Researcher: The target is a bacterial PIN domain-containing protein: MRVLIDTHVFIWWTSDVKKLSSRVHDLLLNPSTEAILSMVSIWEMQIKLSLGKLQFRTALSELVDDEINRNRIELLPLSLSHIYALSNLPNHHRDPFDRILIAQSMDEDLQILSIDEKFDAYGVKRLW

The starting nanobody, numbered sequentially along its chain, is: QVQLQESGGGLVQAGGSLRLSCAASGSIFSIYRMGWYRQAPGKQRELVAVINSRGTYYADSVKGRFTISRDNAKNTVYLQMDSLRPEDTAVYYCNALGVRRTGPDYWGQGTQVTVSS

Predicted complex (target, then binder):
């Protein structure tokens, strides 16, 4: 099963697994799950760190490297195909990071792990 | 190089309990995740449970009856098996997943668990 994890799911997976639903926690622990982290989420986290709105015990680069190597999380780069897929999204007022994740979910045909029920309006396959 | 040694298998009556142990030795700092798989005669090997620093995961068939735990001081993982059923009869294998993305998994030799009705 291939799943795109949203930014909050990654933060909670690394820092506070109790905030994950039991379904998402089990999916991320299941050896059969192919978990995918967008580079857009890394960019969002870097901004939040710079603004003091996010704190980790280690450097973000260390945290991401550990998750790639230890949890075998796959990185999804941002492509032109993802950017152009934005033009197919309904014109809702929403966080640009969330809009890119939704576009990537649709373009790559990925289910998305997210608590945010607003993703359902786009027709993406959301799990929580 | 990681070596895994299972122990604790045997014959038990339905409803009974067993505790399996898996001791890891060698390059133990290269281990990311440990777990248990089982293989019944004529069946494919199936996941039973895994443990890492983020938690535990159980197959649906054993959830609520089996408990995986780890003793880091002994580099040993345990599988406590309660409320055993005849369908739990299998060879149980310890597995370790290395930290390297392309590295091999490690497997023990297996320990037989037989549950009589």
């Amino acid at each position: 099963m291939r799943v795109l994890i949203d930014t909050h799911v990654f933060i909670w997976w690394t820092s506070d697994v109790k905030k994950l639903s039991s379904r998402v926690h089990d999916l991320l622990l299941n050896p059969s799950t192919e978990a995918i982290l967008s580079m857009v989420s890394i960019w969002e986290m870097q901004i939040k760190l710079s603004l003091g709105k996010l704190q980790f015990r280690t450097a973000l680069s260390e945290l991401v490297d550990d998750e790639i190597n230890r949890n075998r999380i796959e990185l999804l780069p941002l492509s032109l195909s993802h950017i152009y897929a934005l033009s197919n999204l309904p014109n809702h007022h929403r966080d640009p990071f969330d809009r890119i994740l939704i576009a990537q979910s649709m373009d790559e045909d990925l289910q998305i792990l997210s608590i945010d029920e607003k993703f359902d309006a786009y027709g993406v396959k959301r799990l929580w | 190089q990681v070596q895994l040694q299972e122990s604790g298998g045997g014959l038990v009556q339905a409803g009974g309990s067993l505790r399996l142990s898996c001791a890891a030795s060698g390059s133990i700092f290269s281990i990311y995740r440990m777990g248990w798989y089982r293989q019944a005669p004529g069946k494919q090997r199936e996941l039973v449970a895994v443990i890492n620093s983020r938690g535990t995961y159980y197959a649906d068939s054993v959830k609520g009856r089996f408990t995986i735990s780890r003793d880091n001081a002994k580099n040993t993982v345990y599988l406590q098996m309660d409320s055993l059923r005849p369908e739990d009869t299998a060879v149980y294998y310890c597995n370790a997943l290395g930290v390297r993305r392309t590295g091999p998994d490690y497997w023990g030799q297996g320990t037989q668990v037989t549950v009589s009705s």

Modeller: All structures and binding outcomes here are predictions, with no measurements behind them.

Researcher: Does the first step, N52R/R54L in the binder's CDR2, enhance binding?

Modeller: No, it greatly reduces predicted binding. Binder Arg54 lies against target Trp13, hydrogen-bonds to its backbone and forms a salt bridge with target Glu67. Leucine can make neither polar link, but the variant has no reliable pose, and enlarging binder Asn52 may also hurt.

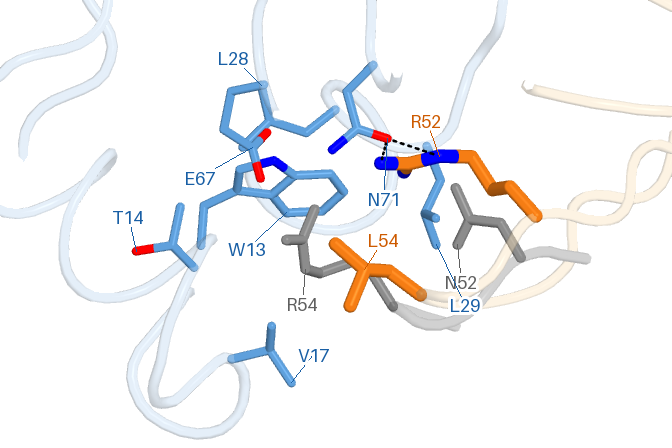
N52R/R54L near target Trp13, Leu29 and Glu67, with old side chains gray, new ones orange and target residues blue. Throughout, dashed lines are the polar contacts of just the one model drawn; a bond that most other predictions lack is treated as absent in the text.

Researcher: Which way does T56A, also in CDR2, shift affinity?

Modeller: Upward; predicted affinity rises, and this becomes the working design. Both side chains only graze target Leu29. Binder Arg54 gains contact with target Val17, so the smaller residue may let the loop settle differently.

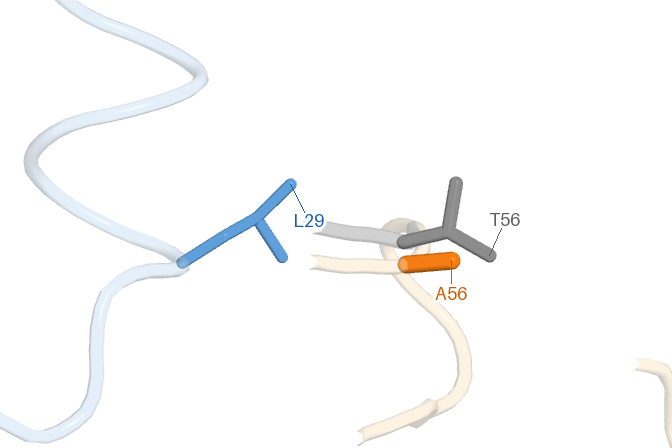
T56A beside target Leu29.

Researcher: Would Y32L/Y57M count as affinity-maturing?

Modeller: No, it severely erodes predicted affinity. Binder Tyr32 in CDR1 rests on target Arg70 and Asn71, while binder Tyr57 in CDR2 covers target Leu29, Asn30 and Pro31. Each hydrogen-bonds to its neighboring asparagine. Losing either ring could explain why no convincing complex emerges.

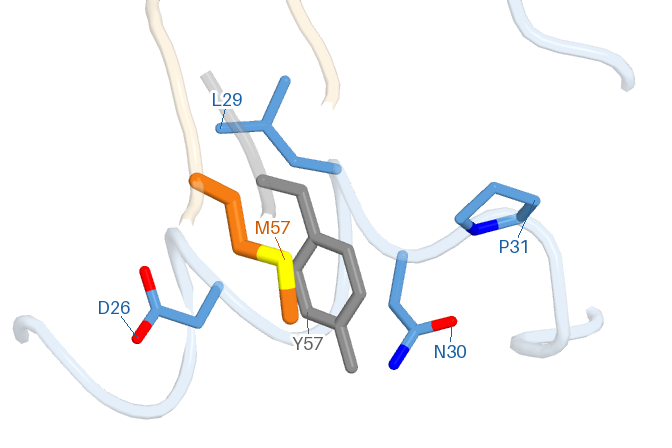
Y57M beside target Leu29, Asn30 and Pro31.

Researcher: Does Y57K/R101E loosen the binder's hold?

Modeller: Yes, the modelled hold is much weaker, and the pose uncertain. Binder Arg101 in CDR3 hydrogen-bonds to the backbone of target Arg72 and Ile73. Glutamate cannot donate such bonds, and lysine replaces the binder's ring at 57 with a flexible, charged chain.

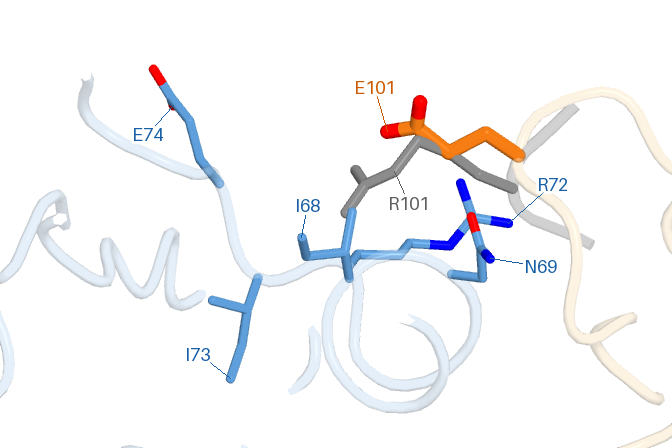
R101E, laid onto the earlier design's pose, near target Arg72 and Ile73.

Researcher: Is G55L/Y57F an upgrade or a downgrade?

Modeller: A large predicted downgrade, with no dependable pose. Binder Gly55 just brushes target Leu29, and leucine might crowd that spot or strain the CDR2 turn. Phenylalanine also drops the hydroxyl that bonds to target Asn30; this step cannot separate the effects.

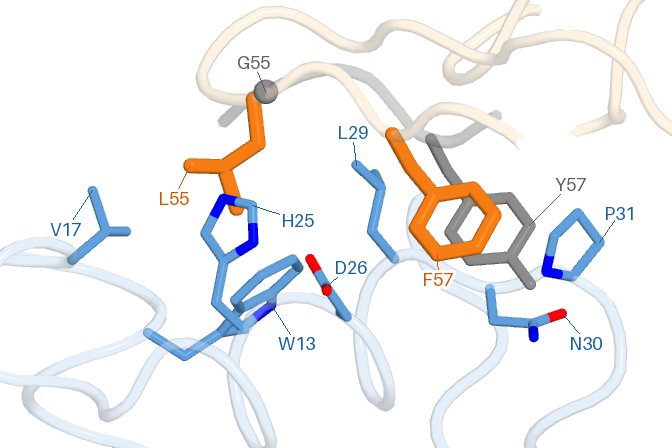
G55L/Y57F near target His25, Leu29 and Asn30.

Researcher: Is A56T/R101I worse than the working design?

Modeller: Yes, it is predicted to be far worse, and cannot be placed reliably. It undoes the helpful alanine beside target Leu29 and removes the side chain that bonds to the target backbone at Arg72 and Ile73.

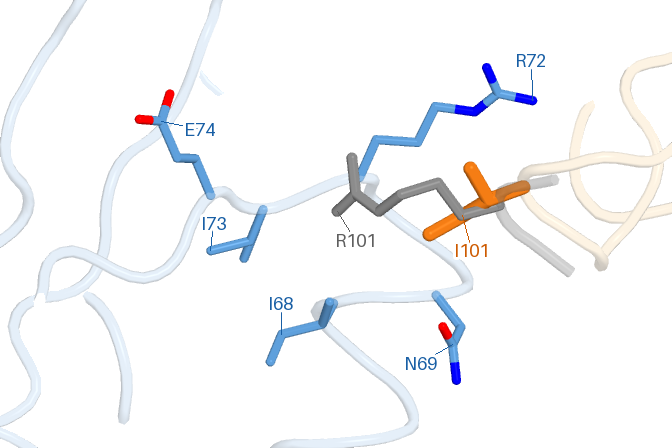
R101I near target Ile68, Arg72 and Ile73.

Researcher: Does R101I alone enhance binding?

Modeller: No, it reduces predicted binding, though less than the pair does. Isoleucine still touches target Arg72, but the backbone hydrogen bonds disappear, as does binder Asp105's salt bridge to that arginine. Nonpolar contact alone seems insufficient here.

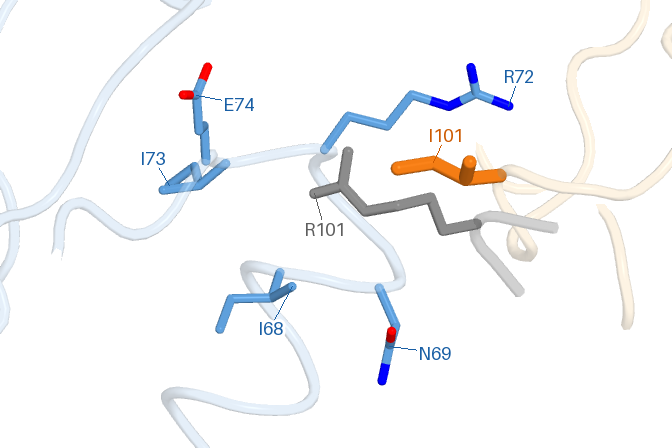
R101I alongside target Arg72, Ile73 and Glu74.

Researcher: In which direction does Y57K/L97V move affinity?

Modeller: Steeply downward, by prediction. Lysine takes away the aromatic cover over target Leu29 through Pro31, and valine shortens binder Leu97, a CDR3 residue leaning on target Arg72. Without a trustworthy pose, either loss remains a candidate.

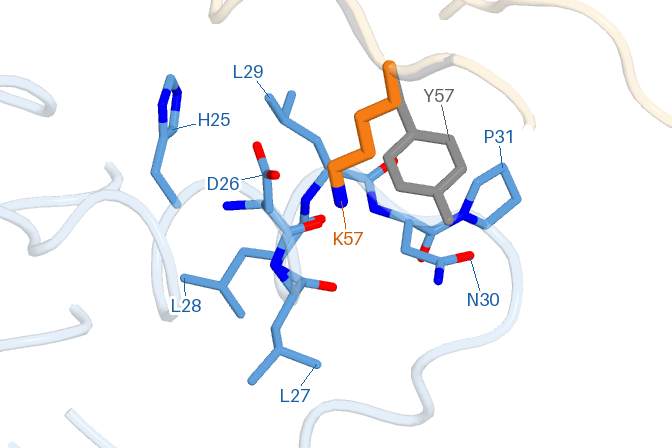
Y57K, superimposed on the earlier design's pose, near target Leu29, Asn30 and Pro31.

Researcher: Does Y57N/R101K mature affinity?

Modeller: No, computed affinity falls sharply, and the binding geometry is unresolved. Asparagine offers target Leu29 and Pro31 less surface than tyrosine. Lysine keeps the binder's charge at 101 but lacks arginine's branched set of hydrogen-bond donors. Both may matter.

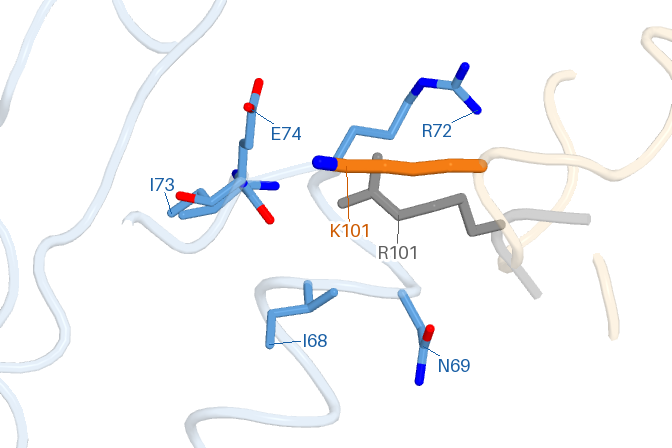
R101K near target Arg72 and Ile73.

Researcher: Does Y57F/V99P weaken the hold?

Modeller: No, the predicted hold becomes firmer, and both mutations join T56A in the working design. Binder Phe57 still covers target Leu29, Asn30 and Pro31, without the hydrogen bond. In CDR3, valine's contact with target Arg70 gives way to proline's light touch on target Asn69. These contacts don't explain the gain, though proline may stiffen the loop usefully.

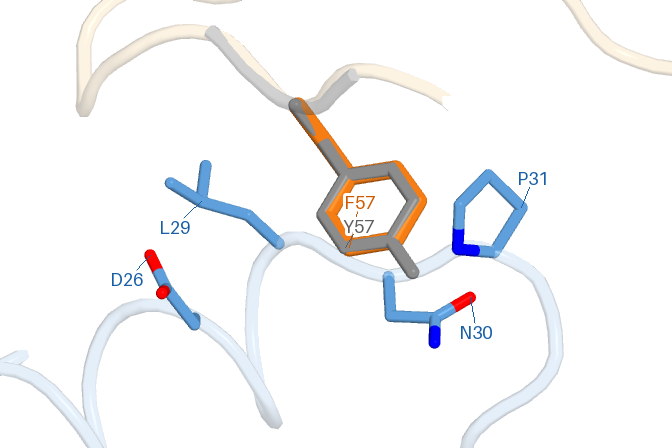
Y57F beside target Leu29, Asn30 and Pro31.

Researcher: Would F57Y/L97R be an upgrade or a downgrade?

Modeller: A major downgrade in the predictions, leaving no credible pose. Binder Leu97 now skims target Arg70 and Arg72, so another positive charge there could be repelled. The hydroxyl returns at the same time, however, so the cause isn't isolated.

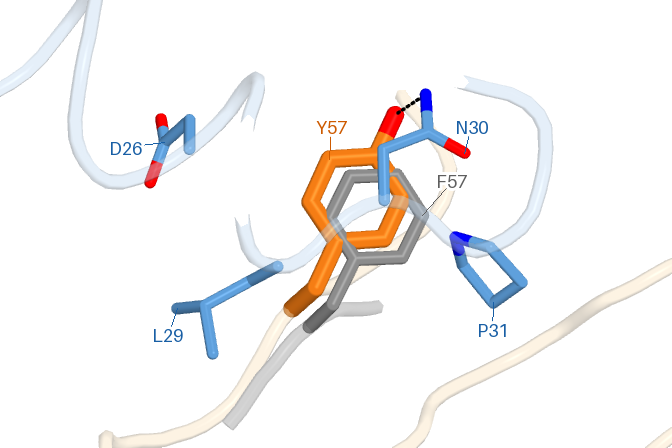
F57Y near target Asp26, Leu29, Asn30 and Pro31.

Researcher: Does R54A/R100K bind worse than the working design?

Modeller: Yes, it is expected to bind far worse, and its placement is unclear. Alanine cannot reproduce binder Arg54's reach to target Trp13, Val17 and Glu67. Binder Arg100 has a backbone hydrogen bond to target Arg72, which lysine could retain, making R54A the likelier cause.

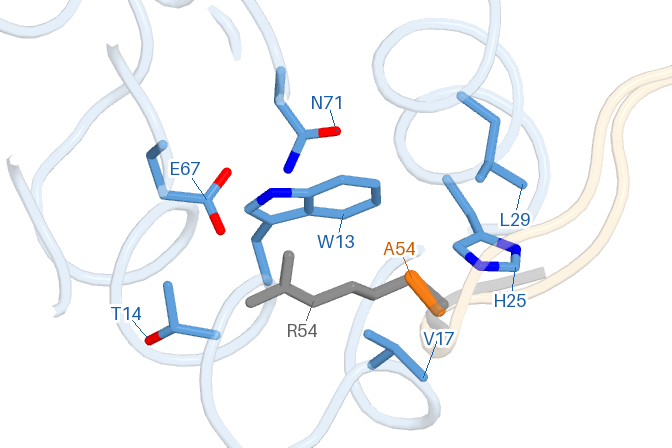
R54A near target Trp13, Val17 and Glu67.

Researcher: Does F29S/R33M, in CDR1, enhance binding?

Modeller: Yes, it greatly enhances predicted binding, and both mutations enter the working design. Binder Arg33 contacts target Pro31, whereas methionine meets target Leu29, a suitable hydrophobic partner. Binder position 29 makes no consistent contact before or after, but could act indirectly.

Other contacts shift too. Binder Tyr32 moves from target Arg70 to Arg72, binder Leu97 gains target Pro31, and binder Pro99 gains target Arg70, while binder Arg101 loses its bond to target Ile73. Neither mutation can take sole credit.

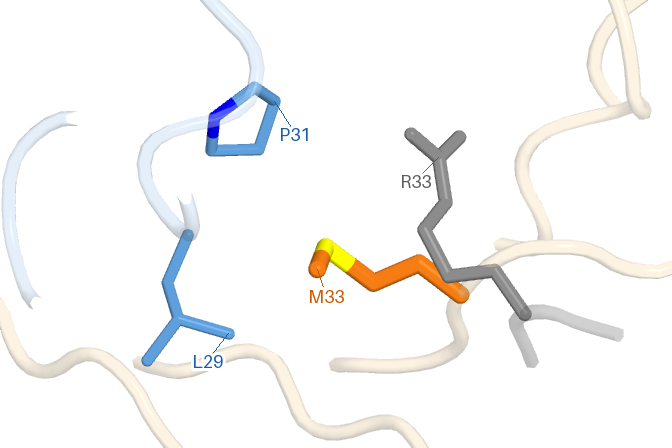
R33M beside target Leu29 and Pro31.

Researcher: Which way does F57Y alone shift affinity?

Modeller: Neither way; predicted affinity is about unchanged, so the working design keeps Phe57. Both rings lie against target Asp26, Leu29 and Asn30. Tyrosine adds a hydrogen bond to that asparagine for no clear benefit, perhaps because it merely replaces bonds to water.

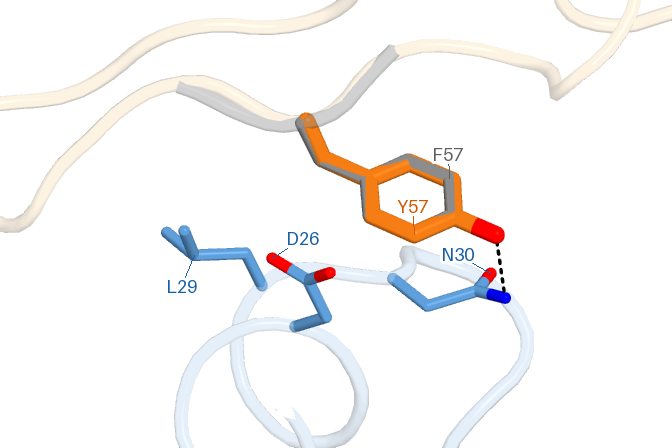
F57Y beside target Asp26, Leu29 and Asn30.

Researcher: Would R54S be an affinity-maturing mutation?

Modeller: No, it heavily erodes predicted affinity. Serine keeps contact with target Trp13, and its backbone still bonds to target His25. It loses target Val17, the Glu67 salt bridge and the bond to Trp13's backbone, while binder Leu47 loses target Pro31. Arginine's length and charge both appear useful.

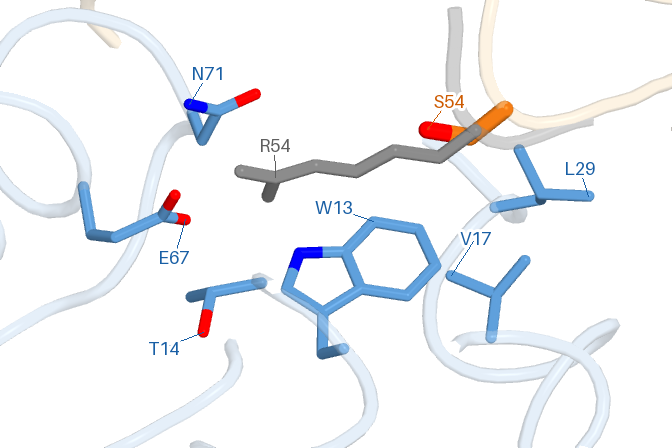
R54S near target Trp13, Val17 and Glu67.

Researcher: Which design comes out best overall?

Modeller: The one carrying F29S/R33M/T56A/Y57F/V99P, predicted to bind far better than the start, with a confidently modelled interface: QVQLQESGGGLVQAGGSLRLSCAASGSISSIYMMGWYRQAPGKQRELVAVINSRGAFYADSVKGRFTISRDNAKNTVYLQMDSLRPEDTAVYYCNALGPRRTGPDYWGQGTQVTVSS

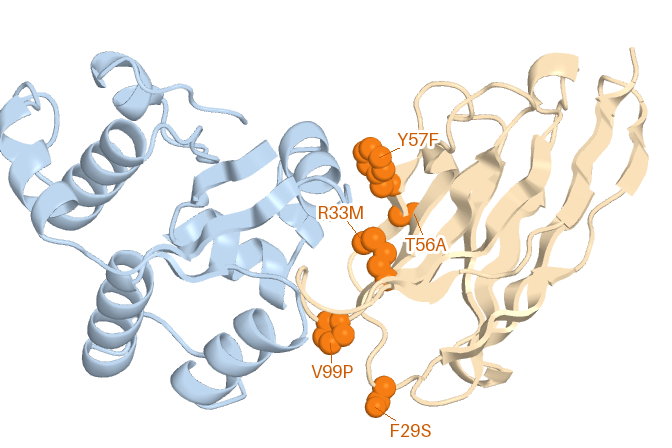
The final complex, with the target pale blue, the binder pale orange and side chains that differ from the start as orange spheres.

Researcher: What does this target want from a binder?

Modeller: In CDR2, the predictions favor arginine at 54, spanning target Trp13, Val17 and Glu67, alanine over threonine at 56, and an aromatic ring at 57 against target Leu29 and Asn30, with the hydroxyl optional. In CDR3 they favor arginine at 101, which ends up bonding to target Pro31's backbone and pairing with target Glu34.

Binder Tyr32, Leu97 and Asp105 surround target Arg72 with packing and an opposite charge. Binder Leu47 and Val50 give target Pro31 nonpolar cover, and binder Lys63 pairs with target Asp26. The binder's Met33, Ser29 and Pro99 are favored only as parts of paired mutations.

The predictions argue against replacing binder Arg54 or Arg101. Less certainly, since the evidence comes from pairs, they discourage removing the binder's rings at 32 and 57, adding bulk at 52 or 55, and placing a positive charge at 97 beside the target's arginines.